# Fitting a helical minibinder to a CTR9-like protein

How can a small helical protein cover a surface where aromatic rings and aliphatic side chains lie among polar groups? Burying nonpolar atoms is generally favorable, but a polar group that loses its water needs a new partner. This site, on the RNA polymerase-associated protein CTR9-like protein of Rotaria socialis, poses that problem to a 77-residue minibinder.

Target sequence, possibly a single domain: MDLNHLANHFFFKNDYTCVRQLAMHALNNTENGAVRAEGCYHLARAYHVERDYEEAFRYYYQATHLAAEKFVLPLFGLGQMYLQREDTTIVRVNDLFHIYSNFLVI

Starting binder: DRLVATVRLYAKAPYEQFKFDFEAGGDPEALVRDNIRNFPRLVRLFVRAAGATESDAIRSIVRRQRRQVRDYARENQ

In silico complex, binder last:
């Protein structure tokens, strides 16, 4: 939770460099999938608001695959990346659908 | 219906992000506006990806989320 609190503090102060530094620090200091998923989520959010949609997509996608359980936050951002690309191939849209459907199994 | 269940699960993500951002000090009006704009568009994307049409059940999910977001903002300001 400390990562989420600190990252959000700087995010709403528009200090996206600090958000990325905090997220990268977390990624460099753990192999725990849940913590890494949180790091990827915050990193993606910073890139998202900075309009680097390719990096935002990459880290949102990574966050959804690193989360072992009920970490739903990156799913909204990932969906927005598909909308932003507008021309996302039918393959990418189907990937999003399958990702969301897999959460229903559990 | 699998599509309806998927859309219901998807609705959790934008609502949880909205609450998370609201509690972190985000601007309530901007957060509500962004959620109301984006969620229905993503639902239509999911329906298209499934090769389906938007059912009354799916429309109800969208309306319920819009109500939830507005109610939360009103009750917590």

Structures and binding effects are both computed, not measured, with designs judged by a model's score for the interface. Each step makes one or two replacements in the baseline, the best binder so far.

## R2A

Q: Binder Arg2, in helix 1, only grazes target Ser101. What does alanine do here?

A: Predicted binding is essentially unchanged, and the baseline stays. Ala2 has no lasting target contact, which suggests that the arginine contributes little at this stage.

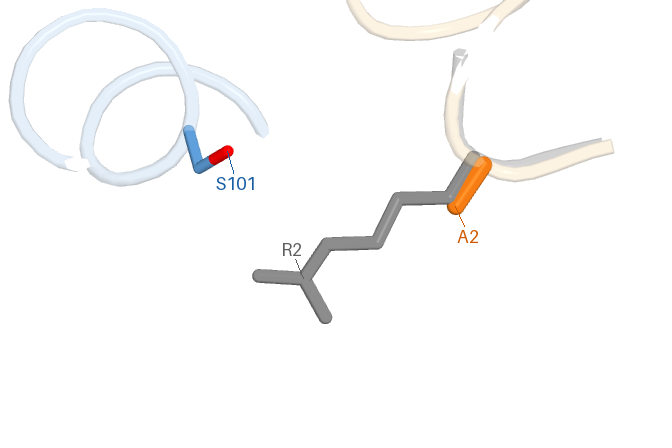
R2A beside target Ser101, with the old side chain gray, the new one orange and the target's residues blue. Dashes in these pictures mark polar contacts in a single prediction; the description keeps to bonds found in a majority of the models.

## R2Y and Y10D

Q: In helix 1, Arg2 grazes target Ser101, while Tyr10 rests against target Phe76 and Tyr100. What if they become tyrosine and aspartate, respectively?

A: The variant is a far poorer predicted binder and is dropped. Its pose is too uncertain to assign contacts. Putting a charge among aromatic rings is a plausible cause, but neither replacement is isolated.

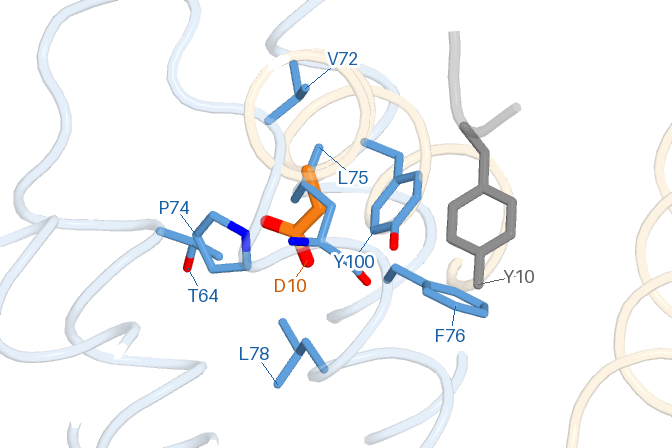
Y10D, laid onto the earlier design's pose, near target Leu75, Phe76 and Tyr100.

## P14A

Q: Binder Pro14 sits within helix 1, against target Phe76. How does alanine compare?

A: It is expected to enhance affinity greatly, and P14A enters the baseline. Ala14 still meets Phe76. Binder Leu9 and Tyr10 gain target Leu75, and binder Phe39 reaches Phe76, though some other contacts lapse. Proline lacks the backbone NH needed for helical hydrogen bonding, so alanine probably lets the helix sit better.

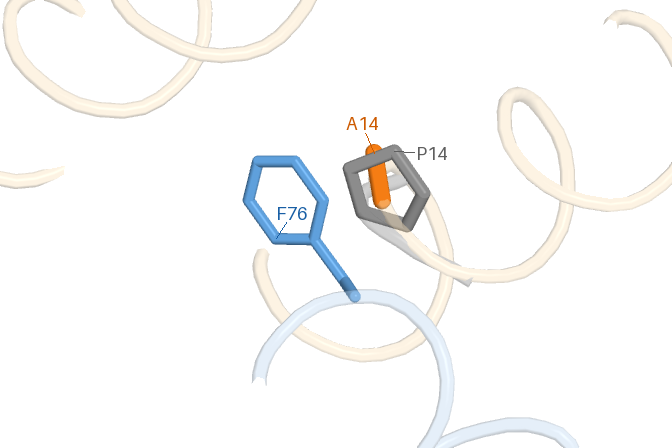
P14A next to target Phe76.

## R8T

Q: Arg8, in helix 1, has no persistent contact with the target. What follows from threonine?

A: The design is superior by the score, so R8T is kept. Thr8 also lacks a target partner, yet binder Tyr10 now lies against target Phe76 and hydrogen-bonds to target Gln80, while losing target Leu75. Any benefit seems indirect, and the contacts do not reveal how it arises.

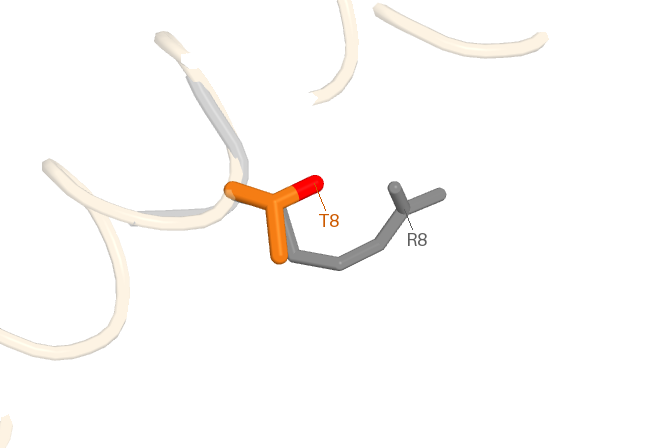
R8T, with no target residue near enough to draw.

## Q17H and F18L

Q: In helix 1, Gln17 hydrogen-bonds to target Tyr41 and touches target Leu73 and Phe76, whereas Phe18 has no regular target partner. How do histidine at 17 and leucine at 18 fare?

A: Together they give a better predicted binder, and both carry forward. His17 keeps those contacts and also leans on Tyr41, while Leu18 stays off the target. Binder Phe20 gains Tyr41, and binder Asn38 hydrogen-bonds to target Gln80. A ring that both packs and hydrogen-bonds may help, but the credit cannot be divided.

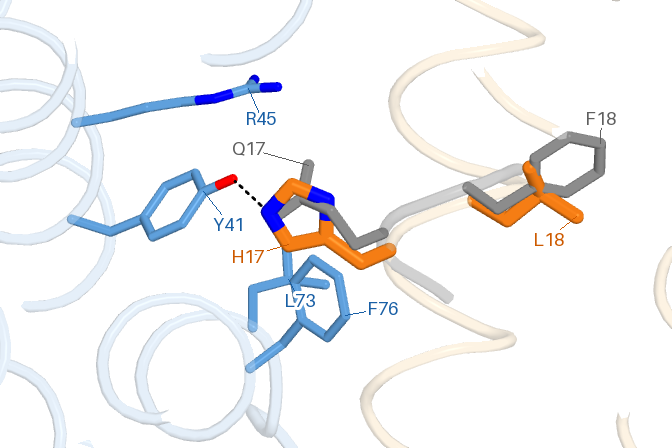
Q17H and F18L with target Tyr41, Arg45, Leu73 and Phe76.

## R41K

Q: Binder Arg41, in helix 2, lies against target Leu83. What happens with lysine?

A: The two designs are about level by the score, so arginine remains. Lys41 only brushes Leu83, suggesting that close packing here matters little, at least while the positive charge is preserved.

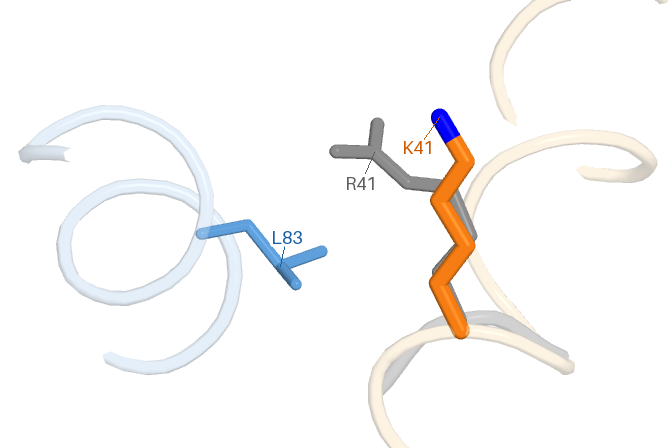
R41K beside target Leu83.

## F46W

Q: Phe46, in helix 2, nestles among target Leu96, Phe97 and Tyr100. What is the effect of tryptophan?

A: It is expected to reduce affinity sharply and is discarded. Trp46 keeps Leu96 and Tyr100 but loses Phe97, and the binder's hydrogen bonds to target Ser101 and Gln80 disappear. The larger ring probably shifts how both helices sit.

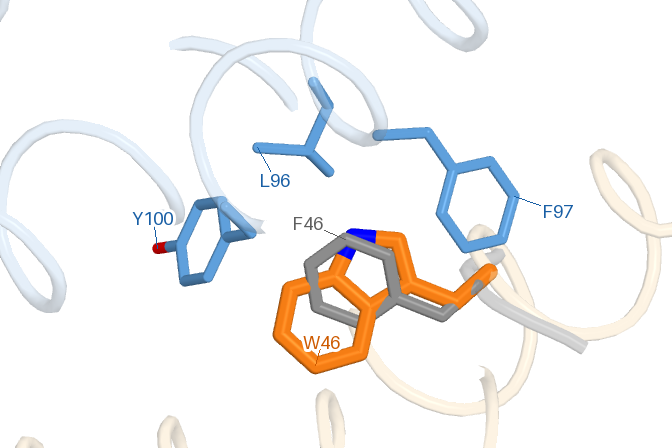
F46W among target Leu96, Phe97 and Tyr100.

## E16A

Q: Glu16, in helix 1, contacts target Val72. What does shortening it to alanine do?

A: A better predicted binder results, and E16A joins the baseline. Ala16 just skims target Val72 and Leu73, so added packing is an unlikely explanation. Removing a carboxylate from beside this nonpolar patch may lower the cost of shedding water.

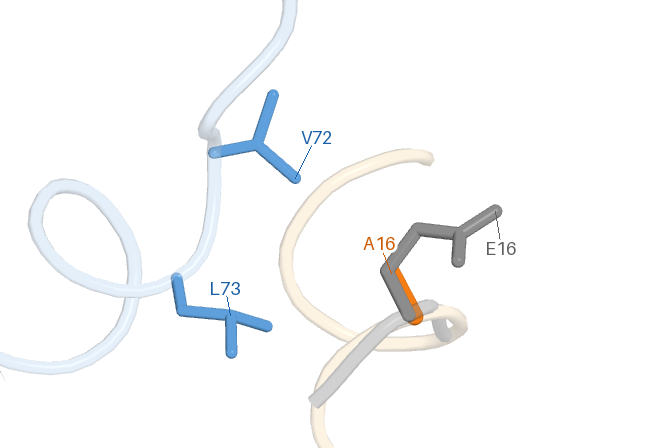
E16A near target Val72 and Leu73.

## R2Y and F20M

Q: Binder Arg2 now rests on target Phe97 and Ser101. Farther along helix 1, Phe20 meets target Asn4, Asn8, Tyr41, His42 and Leu73. What comes of tyrosine at 2 with methionine at 20?

A: The pair is far inferior by the score and is not kept. Tyr2 makes only glancing contacts, and Met20 retains just Tyr41 and Leu73. A flexible chain may cover less than the flat ring does, although R2Y could share the blame.

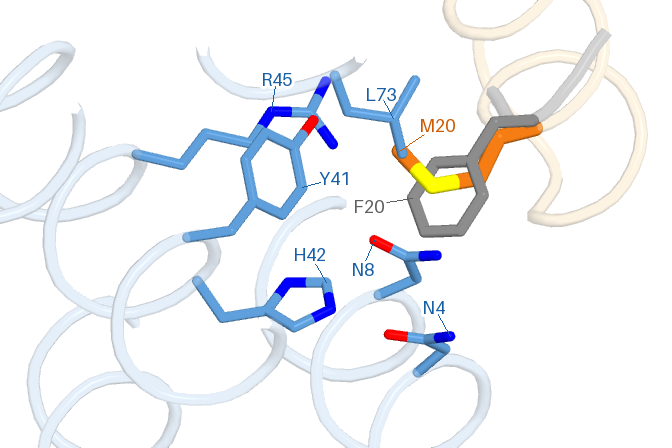
F20M with target Asn4, Asn8, Tyr41, His42 and Leu73.

## A49S

Q: Ala49, in helix 2, touches target Val93. What does serine's hydroxyl change?

A: The replacement is expected to reduce affinity, so alanine stays. Ser49 keeps Val93 and adds a hydrogen bond to target Asn94. That bond may not repay the hydroxyl's lost water or serine's weaker preference for helices.

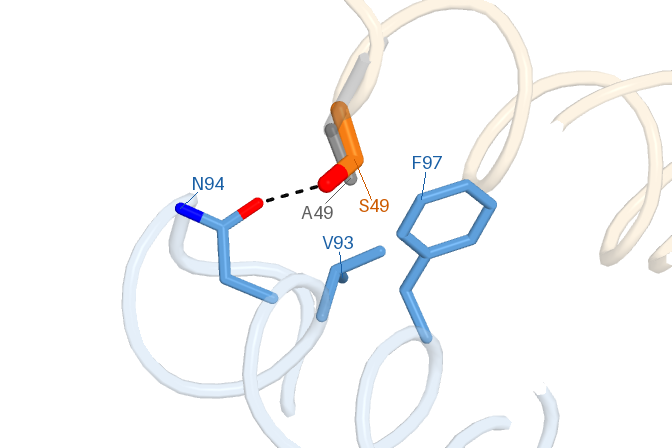
A49S near target Val93, Asn94 and Phe97.

## T6R and A50G

Q: Thr6, in helix 1, contacts target Phe97 and Tyr100 and hydrogen-bonds to target Ser101. Ala50, in helix 2, grazes Phe97. What if they become arginine and glycine, respectively?

A: This is a much poorer predicted binder, and the baseline holds. Arg6 hydrogen-bonds to Ser101 and the Phe97 backbone but loses Tyr100, while Gly50 still grazes Phe97. The bonds to target Gln80 vanish. Arginine's bulk, glycine's flexibility or both could be responsible.

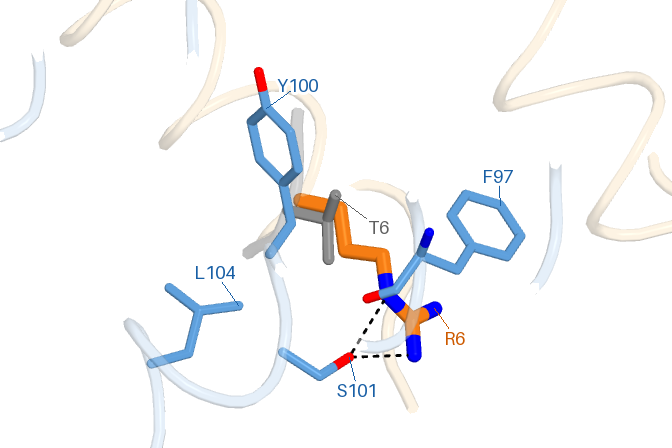
T6R with target Phe97, Tyr100, Ser101 and Leu104.

## N38Y

Q: Asn38, in helix 2, hydrogen-bonds to target Gln80 and touches target Leu83. How does tyrosine fare?

A: By the score it is far inferior, and it is set aside. Tyr38 lies against target Phe76, Gln80 and Leu83 and bonds to the Phe76 backbone, but neither it nor binder Tyr10 hydrogen-bonds to Gln80. The ring seems to disrupt a polar arrangement that the small amide supports.

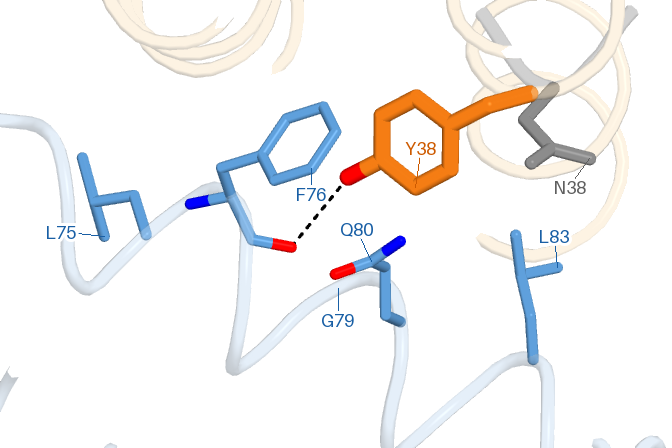
N38Y beside target Phe76, Gln80 and Leu83.

## H17R

Q: Binder His17 hydrogen-bonds to target Tyr41 and fits against that ring and target Leu73 and Phe76. What does arginine do in its place?

A: It is expected to reduce affinity greatly, so histidine is retained. Arg17 keeps Phe76, leaves Tyr41 and Leu73, and bonds to target Gln80, which loses its bonds to binder Tyr10 and Asn38. The longer side chain apparently competes for their partner.

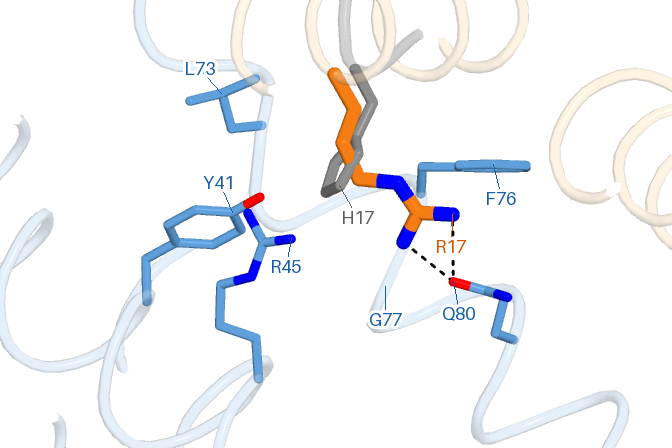
H17R with target Tyr41, Leu73, Phe76 and Gln80.

## A13V

Q: Ala13, in helix 1, sits against target Val72 and Phe76. How does valine compare?

A: Valine makes a far poorer predicted binder and is rejected. Val13 adds target Leu75, but binder Leu9 loses that contact, and binder Tyr10 loses target Phe76 and Gln80. The branched side chain probably crowds a close-fitting spot.

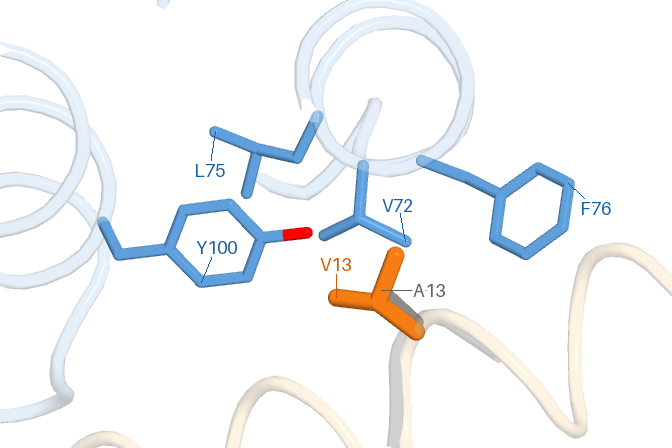
A13V among target Val72, Leu75, Phe76 and Tyr100.

## A14G and F20E

Q: Binder Ala14 touches target Phe76, and binder Phe20 spans target Asn4, Asn8, Tyr41, His42 and Leu73. What follows from glycine at 14 and glutamate at 20?

A: The result is inferior by the score, and neither is adopted. Gly14 hardly reaches Phe76, Glu20 keeps only Leu73, and binder His17 loses packing against Tyr41 and Leu73. A looser helix and the exchange of a ring for a charge may both contribute.

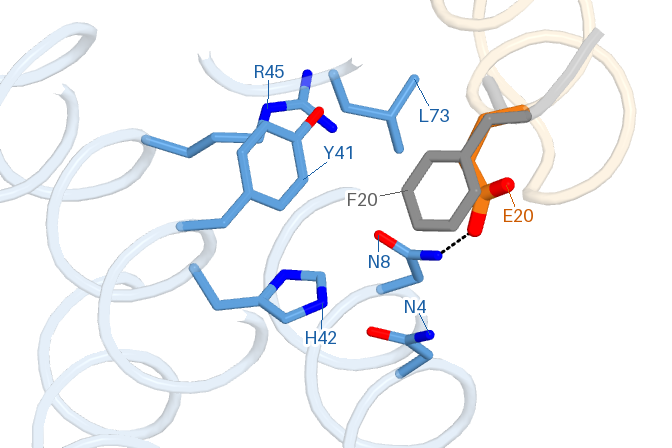
F20E with target Asn4, Asn8, Tyr41, His42 and Leu73.

## G26Y

Q: Gly26, in a binder loop, lightly touches target Phe12. What happens with tyrosine?

A: The replacement is expected to reduce affinity markedly, so glycine stays. Tyr26 settles on Phe12, but binder Asp21 loses that contact and binder Tyr10 loses its bond to target Gln80. The loop may need glycine's backbone freedom, or the ring may displace its neighbors.

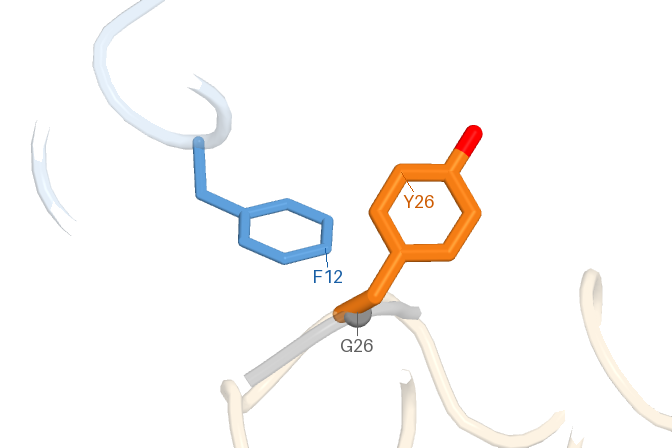
G26Y next to target Phe12.

## R41G and A49R

Q: In helix 2, Arg41 meets target Leu83 and Ala49 meets target Val93. What about glycine at 41 with arginine at 49?

A: The variant is much inferior by the score and is dropped. Gly41 loses steady contact with the target, Arg49 still touches Val93, and the hydrogen bonds to target Gln80 are lost. Glycine may weaken the helix and arginine may crowd its site, but these effects are not separated.

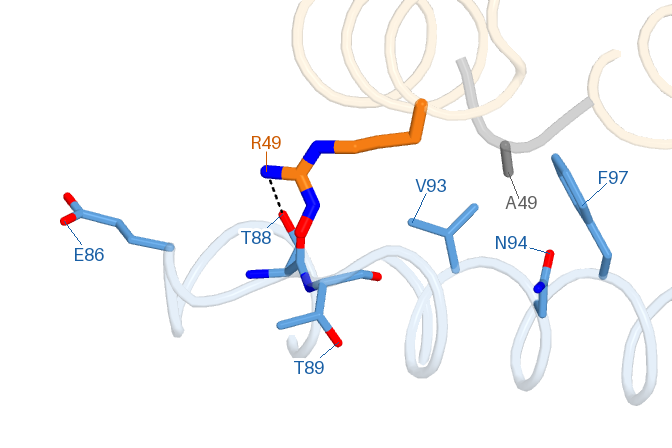
A49R near target Glu86, Thr88, Val93 and Asn94.

## F46L

Q: Binder Phe46 lies against target Leu96, Phe97 and Tyr100. What is the effect of leucine?

A: The design is a far poorer predicted binder, and phenylalanine remains. Leu46 keeps Leu96 and Phe97 but misses Tyr100, and the bonds to target Gln80 disappear. Since tryptophan also fares badly, shape appears to matter here beyond hydrophobicity alone.

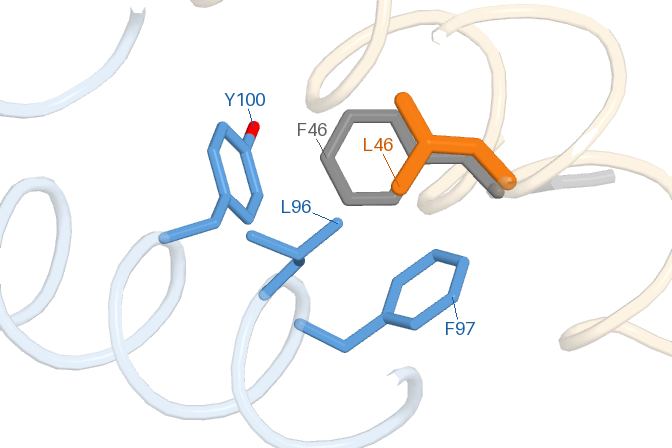
F46L among target Leu96, Phe97 and Tyr100.

## The resulting design

The best design overall carries R8T, P14A, E16A, Q17H and F18L. It is a far better predicted binder than the start, and its interface is modelled with confidence.

Final sequence: DRLVATVTLYAKAAYAHLKFDFEAGGDPEALVRDNIRNFPRLVRLFVRAAGATESDAIRSIVRRQRRQVRDYARENQ

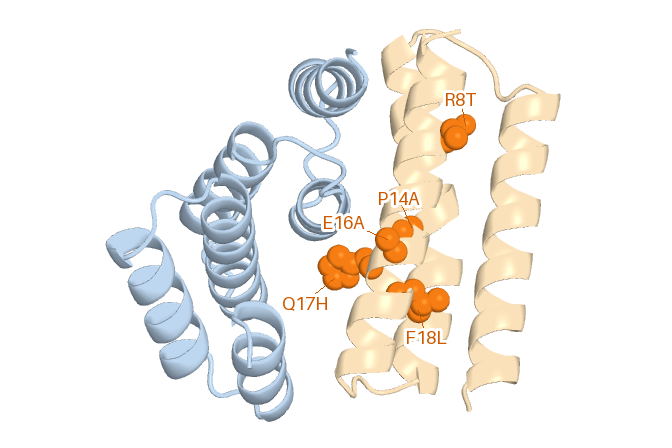
The whole final complex, with the target pale blue, the binder pale orange and side chains that differ from the start as orange spheres.

## What this target wants from a binder

The predictions favor a regular first helix with small side chains facing target Val72 and Phe76: alanine at binder positions 13, 14 and 16. Larger residues cover the surrounding surface. Binder Phe46 spans target Leu96, Phe97 and Tyr100, as neither tryptophan nor leucine does. Aromatic rings at binder positions 10 and 20 also appear preferred, although that evidence comes from paired replacements.

The favored polar contacts are specific: binder His17 to target Tyr41, binder Thr6 to target Ser101, and binder Tyr10 and Asn38 to target Gln80. Many large predicted losses coincide with broken bonds to Gln80, which may be a cause or a sign of poor seating. Binder Leu9 and Leu42 add nonpolar packing, and binder Asp21 forms a salt bridge with target Arg45, but none of these is varied.

The predictions argue against proline at binder position 14, extra bulk at 13, 26 or 38, arginine at 17 and serine at 49. They favor preserving the fit of both helices over adding a local contact that disturbs it.